The binder covers a broad surface of the RNA-binding protein Hfq: one face of the N-terminal helix, the neighboring strands with their mix of hydrophobic and charged side chains, and the C-terminal tail. It is a 94-residue minibinder with four helices and a long N-terminal loop.

Target sequence: MPAEKTQNVQDVFLNYIRKNKAPVTIFLVNGVKLQGIVTWFDNFSLLLRRDGHTQLVYKHAISTIMPASPVQLFEPTKEEVEA

Starting binder sequence: SSPPGLFLGVHEGLLPEAVRKRFEFLARMLAENAEEIKEALREGVREMYPGLSEEEVERKVEEQFEMFKRYARYFARHPERYIRIMRRFAEEHQ

All structures and binding outcomes here are computed predictions, and none is measured. Each design mutates the running best, at first the starting binder, and its mutations carry forward only if it takes that place. Residues belong to the binder unless marked as the target's.

## Design 1: G5I+R22H

Problem: Loop residue G5 grazes target F13, P67, V71, L73 and F74, while R22 in helix 1 rests on target S63. Should G5I+R22H go into affinity maturation?

Solution: No; it is predicted to undermine binding. The binder cannot be placed reliably, so contacts do not show which mutation is responsible.

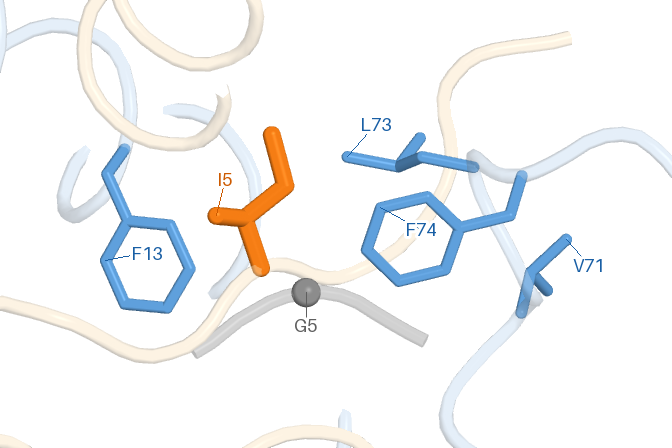
G5I, with the old side chain in gray, the new one in orange, and target F13, V71, L73 and F74 in blue. In every panel, a dashed line is a polar contact in that particular model; some don't hold up in repeat predictions, and the text doesn't count them.

## Design 2: Y71M+I85Y

Problem: Y71 in helix 3 touches target V81, and I85 in helix 4 meets target F74 and P76. Gain, loss or no change from Y71M+I85Y?

Solution: Essentially no predicted change, so neither is kept. M71 now meets target L73, which Y85 only brushes and F89 leaves, while Y74 gains target F74. The tail seems to trade one set of hydrophobic contacts for another.

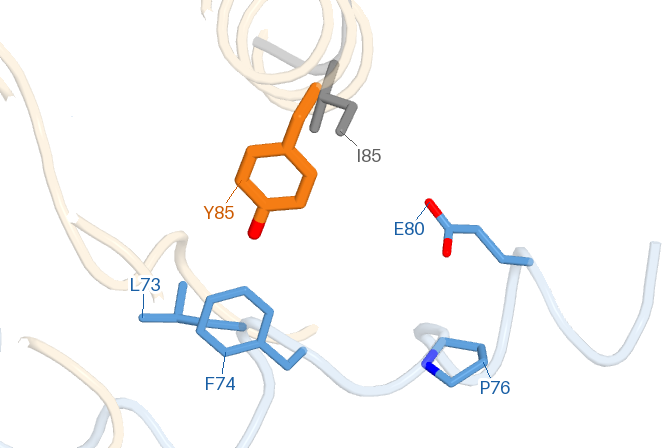
I85Y beside target L73, F74, P76 and E80.

## Design 3: F7N

Problem: Loop residue F7 nestles against target Q10, F13, L14 and I65, sharing a backbone hydrogen bond with the last. Does F7N strengthen or weaken the complex?

Solution: It greatly weakens the modelled complex, and no dependable pose emerges. A small, polar asparagine probably cannot replace the ring in this largely hydrophobic patch between helix and strand.

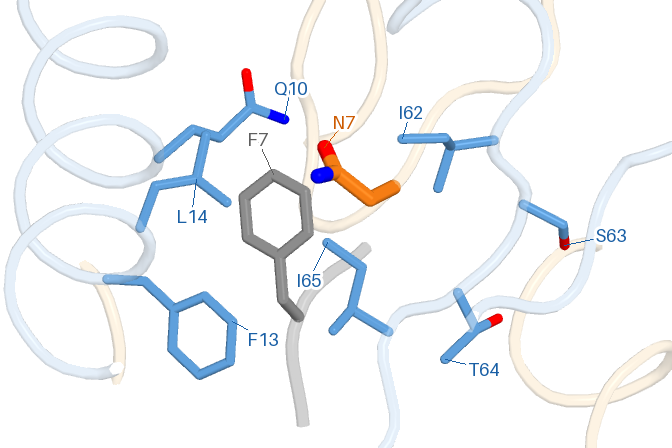
F7N laid onto the earlier design's pose, near target Q10, F13, L14 and I65.

## Design 4: L26I

Problem: L26 in helix 1 leans on target F27. Could you tell me whether L26I improves affinity?

Solution: No, predicted affinity drops. The pose is too uncertain to show why, though isoleucine branches closer to the backbone and may fit the helix or the target's ring less well.

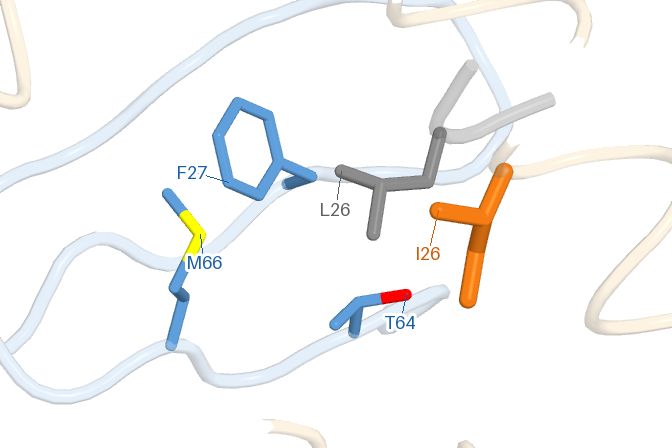
L26I near target F27, T64 and M66.

## Design 5: F68Y

Problem: F68 in helix 3 lies against target M66 and P67. Does F68Y belong in affinity maturation?

Solution: Yes; it is predicted to boost binding and joins the running best. Y68 keeps target M66 and hydrogen-bonds to the backbone of target P67, although Y74 loses target V81. The added hydroxyl likely supplies a polar anchor while the ring continues to pack.

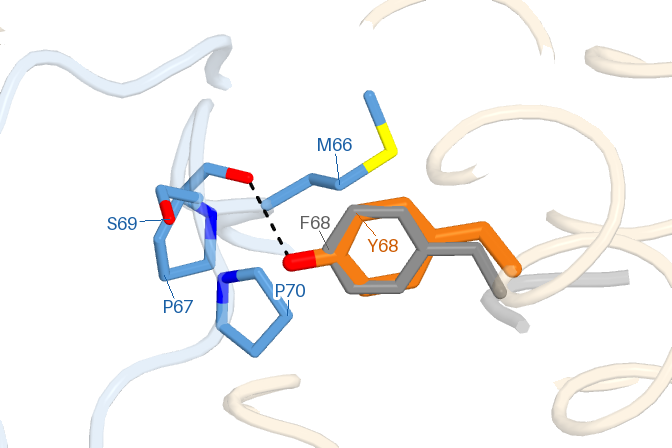
F68Y with target M66, P67, S69 and P70.

## Design 6: F89M

Problem: F89 in helix 4 contacts V12, F13 and Y16 on the target's helix. Gain, loss or no change from F89M?

Solution: A predicted loss. M89 holds target V12 and F13 but gives up target Y16, suggesting that a slender, flexible chain covers this patch less well than a broad ring.

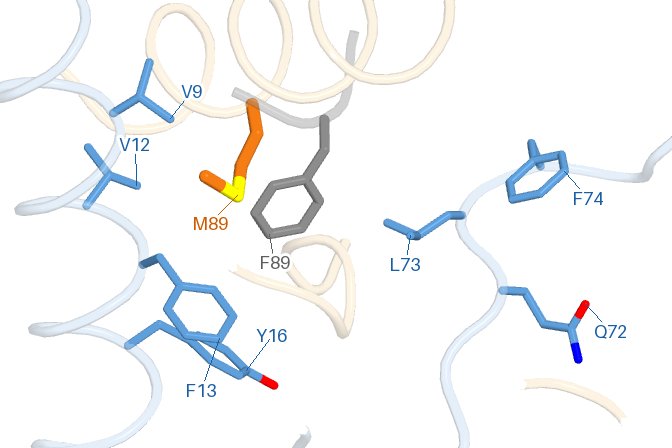
F89M among target V12, F13, Y16 and L73.

## Design 7: F89E

Problem: The running best retains F89 against target V12, F13 and Y16. Does F89E strengthen or weaken the complex?

Solution: It sharply weakens predicted binding, leaving no trustworthy pose. Glutamate removes the ring and would put a charge against hydrophobic side chains, probably a greater cost than methionine imposes.

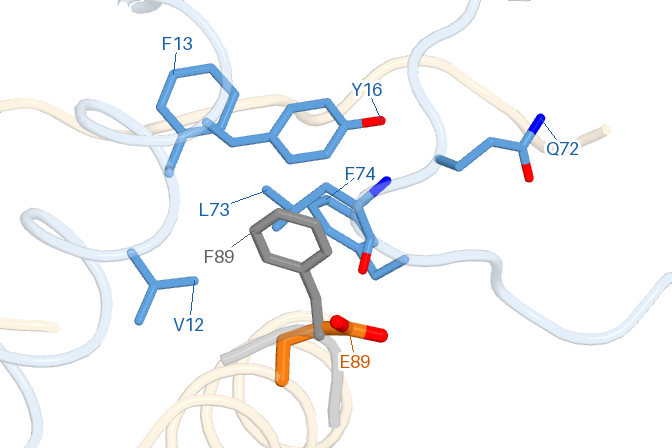
F89E near target V12, F13 and Y16.

## Design 8: L8R+M29Q

Problem: Loop residue L8 skims target Q10 and S63, while M29 in helix 1 sits against target F27, G31 and K33. Can you say whether L8R+M29Q improves affinity?

Solution: No, computed affinity falls steeply, and the binder's placement becomes uncertain. Polar glutamine may suit target F27 poorly, but the new arginine could equally be responsible.

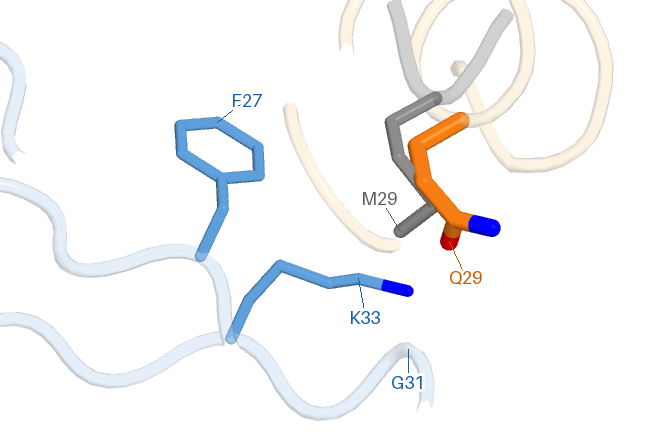
M29Q beside target F27, G31 and K33.

## Design 9: F7N

Problem: With Y68 present, F7 touches target Q10, F13 and I65 and bonds to the last backbone to backbone. Should F7N enter affinity maturation in this background?

Solution: No; it is predicted to undermine binding severely. N7 merely grazes target T64, and both the packing and the backbone bond disappear, though Y74 regains target V81. The ring probably helps hold the loop where its backbone can pair with the target's strand.

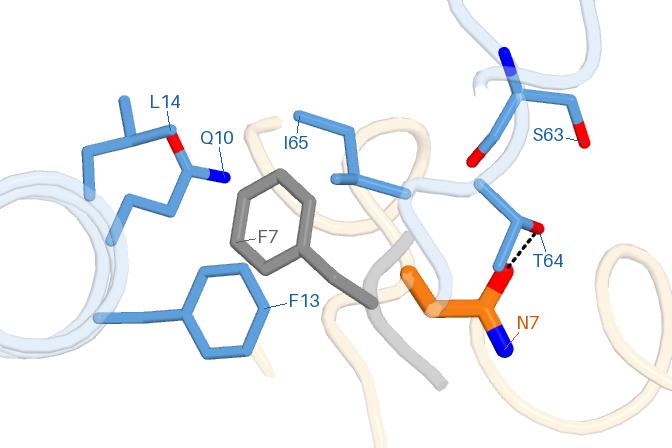
F7N with target Q10, F13, T64 and I65.

## Design 10: H93A

Problem: H93, near the end of helix 4, rests on target Y16. Gain, loss or no change from H93A?

Solution: A loss in predicted binding. A93 leaves target Y16 and hardly reaches target V12. N33 also loses target K33, and F89 loses target F13. Alanine seems too short to support this end of the helix against the tyrosine.

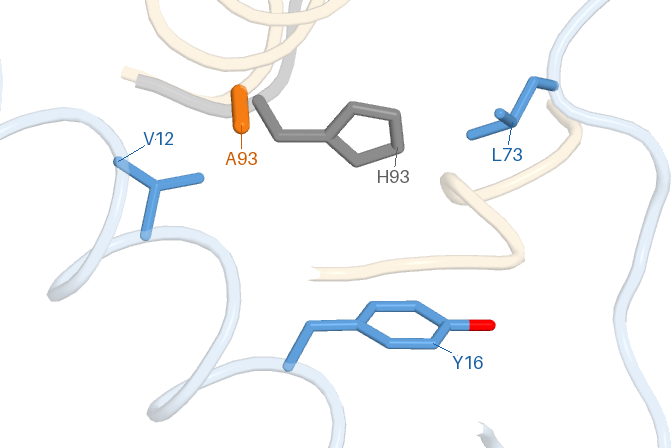
H93A near target V12, Y16 and L73.

## Design 11: M86I+H93Y

Problem: In helix 4, M86 touches target V9 and F13, and H93 touches target Y16. Does M86I+H93Y strengthen or weaken the complex?

Solution: It weakens the modelled complex. Y93 still meets target Y16, but I86 keeps only target V9. The shorter, branched isoleucine's failure to reach target F13 is a plausible cause, although neither mutation is tried alone.

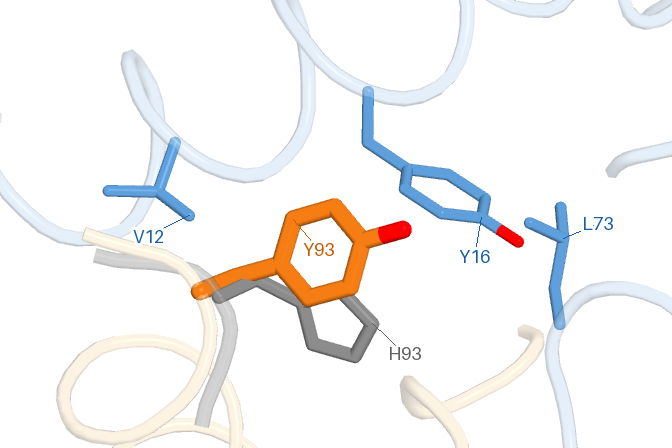
H93Y beside target V12, Y16 and L73.

## Design 12: S1V+R87H

Problem: S1 at the N-terminus has no lasting target contact, and R87 in helix 4 just brushes target V9. Would you tell me whether S1V+R87H improves affinity?

Solution: No, predicted affinity is about steady, and the running best stands. V1 remains unengaged, while H87 settles against target K5 and V9. Extra contact at this edge apparently adds little.

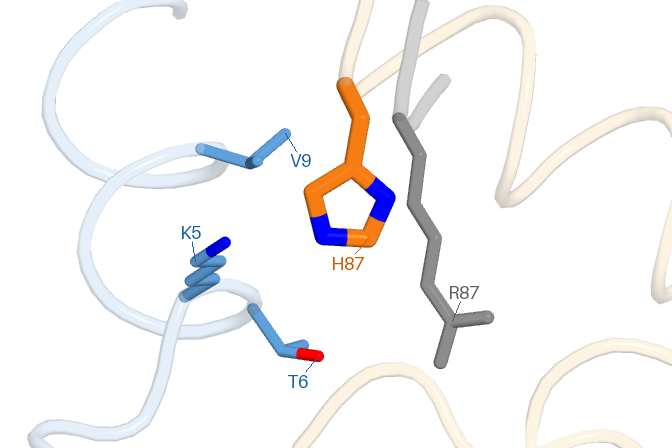
R87H with target K5, T6 and V9.

## Design 13: R81N+A90Q

Problem: In helix 4, R81 lightly touches target E79, and A90 fits against target V9 and V12. Should R81N+A90Q go forward to affinity maturation?

Solution: No; it is expected to damage binding badly. N81 has no stable target contact, and Q90 keeps only target V9. Binder L14 loses its hold on target T6 and V9, while Y74 regains target V81. Glutamine may be too bulky where the helices meet, but R81N could contribute.

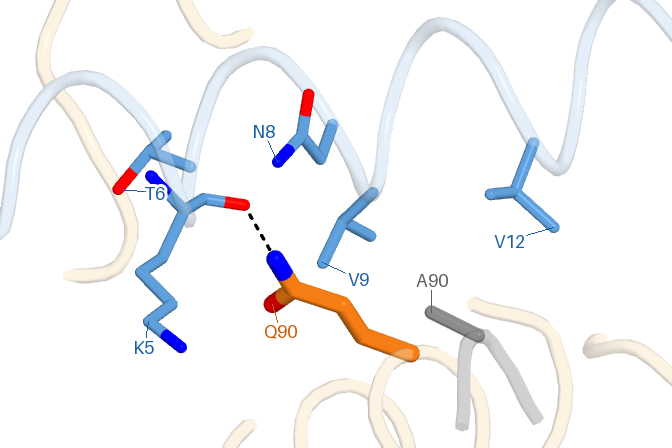
A90Q near target T6, N8, V9 and V12.

## Design 14: G9Y

Problem: Loop residue G9 forms a backbone-to-backbone hydrogen bond with target S63. Gain, loss or no change from G9Y?

Solution: A predicted loss. Y9 keeps the bond and adds packing against target Q10, L14, K59 and I62, and R22, L26 and Y74 also gain contacts. However, binder L14 loses its backbone bond to target T6, and L41 leaves target A68. The contacts do not clearly explain the result; making room for the ring may strain the loop.

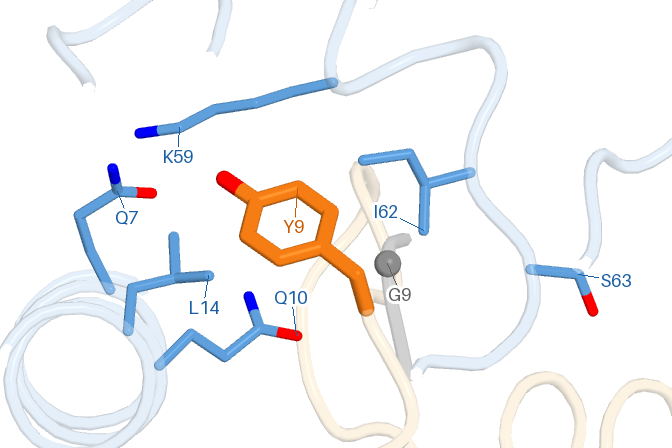
G9Y among target Q10, L14, K59, I62 and S63.

## Design 15: Y74D

Problem: Y74 in helix 3 lies against E80 in the target's tail. Does Y74D strengthen or weaken the complex?

Solution: It does neither appreciably in the prediction, and is not kept. D74 makes no persistent target contact, and I37 loses target K33. The tyrosine's hold on this acidic tail seems to contribute little.

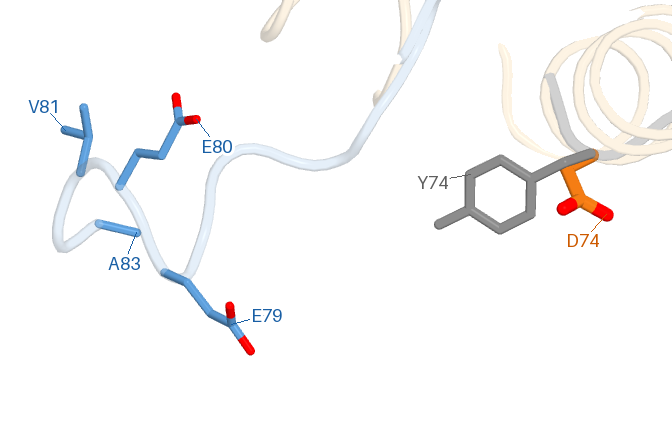
Y74D near target E79, E80, V81 and A83.

## Design 16: A90E

Problem: The methyl group of A90 in helix 4 sits against target V9 and V12. May I ask whether A90E improves affinity?

Solution: No, predicted affinity drops sharply. The binder shifts, and E90 retains only target V9. L8 gains target F13, but L6 loses target M66 and binder L14 loses target T6 and V9. The similar result in the design carrying neutral Q90 suggests that size matters here, perhaps with an added cost from charge.

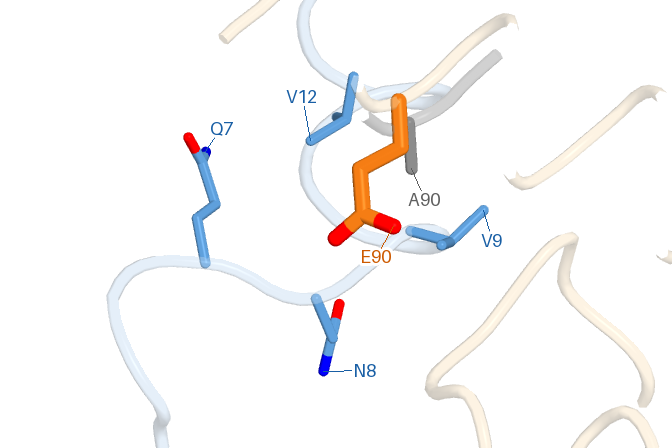
A90E beside target Q7, N8, V9 and V12.

## Design 17: N33E

Problem: N33, in the loop between helices 1 and 2, touches target K33. Should N33E go into affinity maturation?

Solution: Yes; it boosts predicted binding and enters the running best. E33 forms a salt bridge with target K33, and R70 picks up target E82. Pairing the lysine with an opposite charge is the likely benefit.

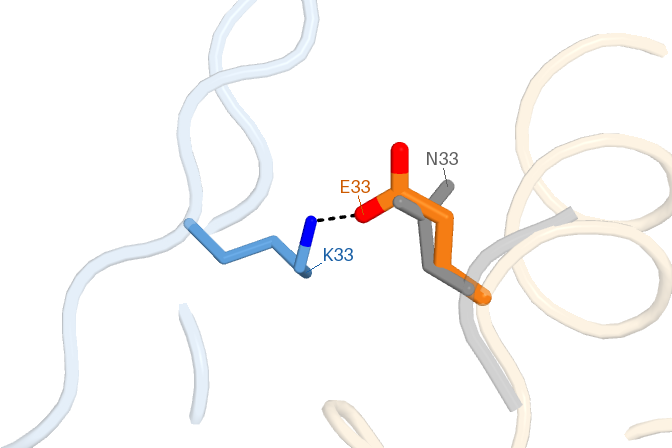
N33E with target K33.

## Design 18: P3L+A40M

Problem: Loop residue P3 rests on target Q72 and L73, while A40 in helix 2 scarcely reaches target T25 and Q35. Gain, loss or no change from P3L+A40M?

Solution: A predicted gain, and both carry forward. L3 meets target V71 and L73 and forms a backbone hydrogen bond with the former. M40 spreads across target T25, K33, L34 and Q35. Elsewhere, S1 gains target E75, Y49 hydrogen-bonds to target S69, R70 moves from target E82 to V81, and G9 loses its bond to target S63.

Leucine has the backbone NH that proline lacks, and methionine can cover strand surface beyond alanine's reach. Either or both may explain the gain.

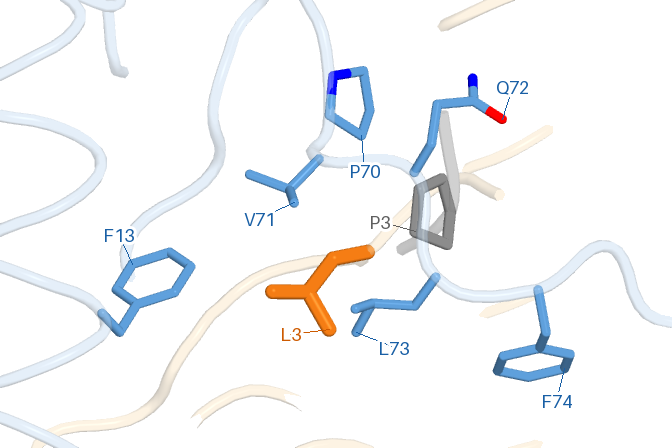
P3L near target V71, Q72 and L73.

## Design 19: G5V

Problem: In the running best, loop residue G5 only grazes target I65. Does G5V strengthen or weaken the complex?

Solution: Neither, to any clear extent in the prediction, so it is not kept. V5 contacts target F13, V71 and L73, and G9 and V10 engage target Q10. Meanwhile S1 loses target E75, and R77 loses its bond to target V81. Gains and losses may cancel, but the position evidently has room for a small branched side chain.

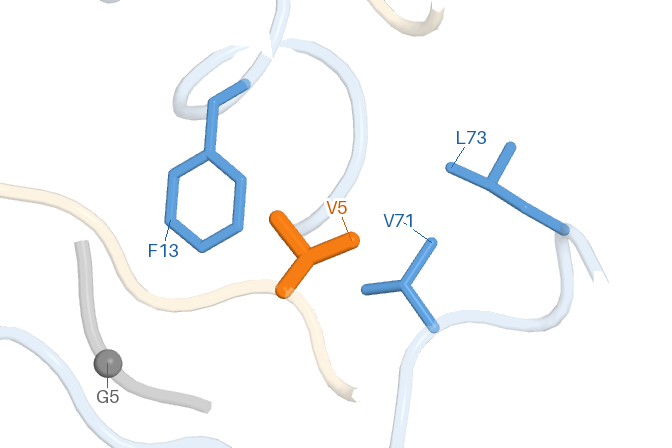
G5V, with the old binder laid onto the new pose, beside target F13, V71 and L73.

## What Hfq wants from a binder

The overall best is design 18, which carries P3L+N33E+A40M+F68Y and is predicted to bind far better than the start, with a confidently modelled interface.

Final binder sequence: SSLPGLFLGVHEGLLPEAVRKRFEFLARMLAEEAEEIKEMLREGVREMYPGLSEEEVERKVEEQFEMYKRYARYFARHPERYIRIMRRFAEEHQ

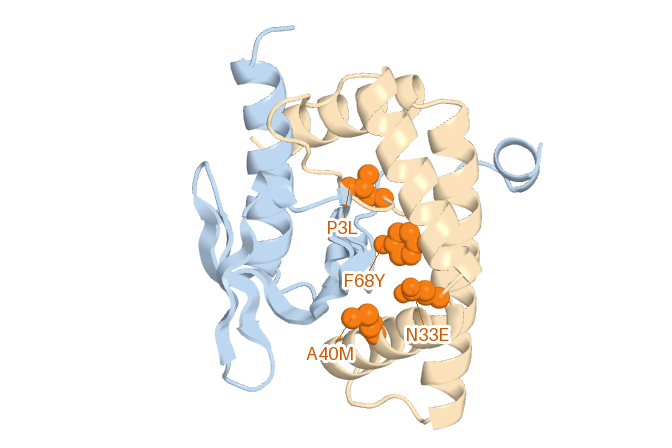
The whole final complex, with the target in pale blue, the binder in pale orange, and side chains that differ from the start as orange spheres.

Against V9, V12, F13 and Y16 on the target's helix, the predictions favor a closely fitted binder helix: an aromatic ring at 89, a small alanine at 90, and histidine over alanine at 93. Methionine also looks preferable at 86, though that rests on a paired mutation.

On the strands, they favor leucine at 26 against target F27, possibly methionine at 29, an acid at 33 to join E36 at target K33, and tyrosine at 68 to reach the backbone of target P67. Leucine at 3 and methionine at 40 are favored as a pair. In the loop, glycine is preferred to tyrosine at 9, and phenylalanine strongly to asparagine at 7, although neither position is among the final model's steady contacts.

The predictions argue against polar replacements for the rings at 7 and 89 and against long side chains at 90. They are largely indifferent to the mutations tried at 1, 71, 74, 85 and 87, and to valine at 5, so an added contact alone is no assurance of better predicted binding.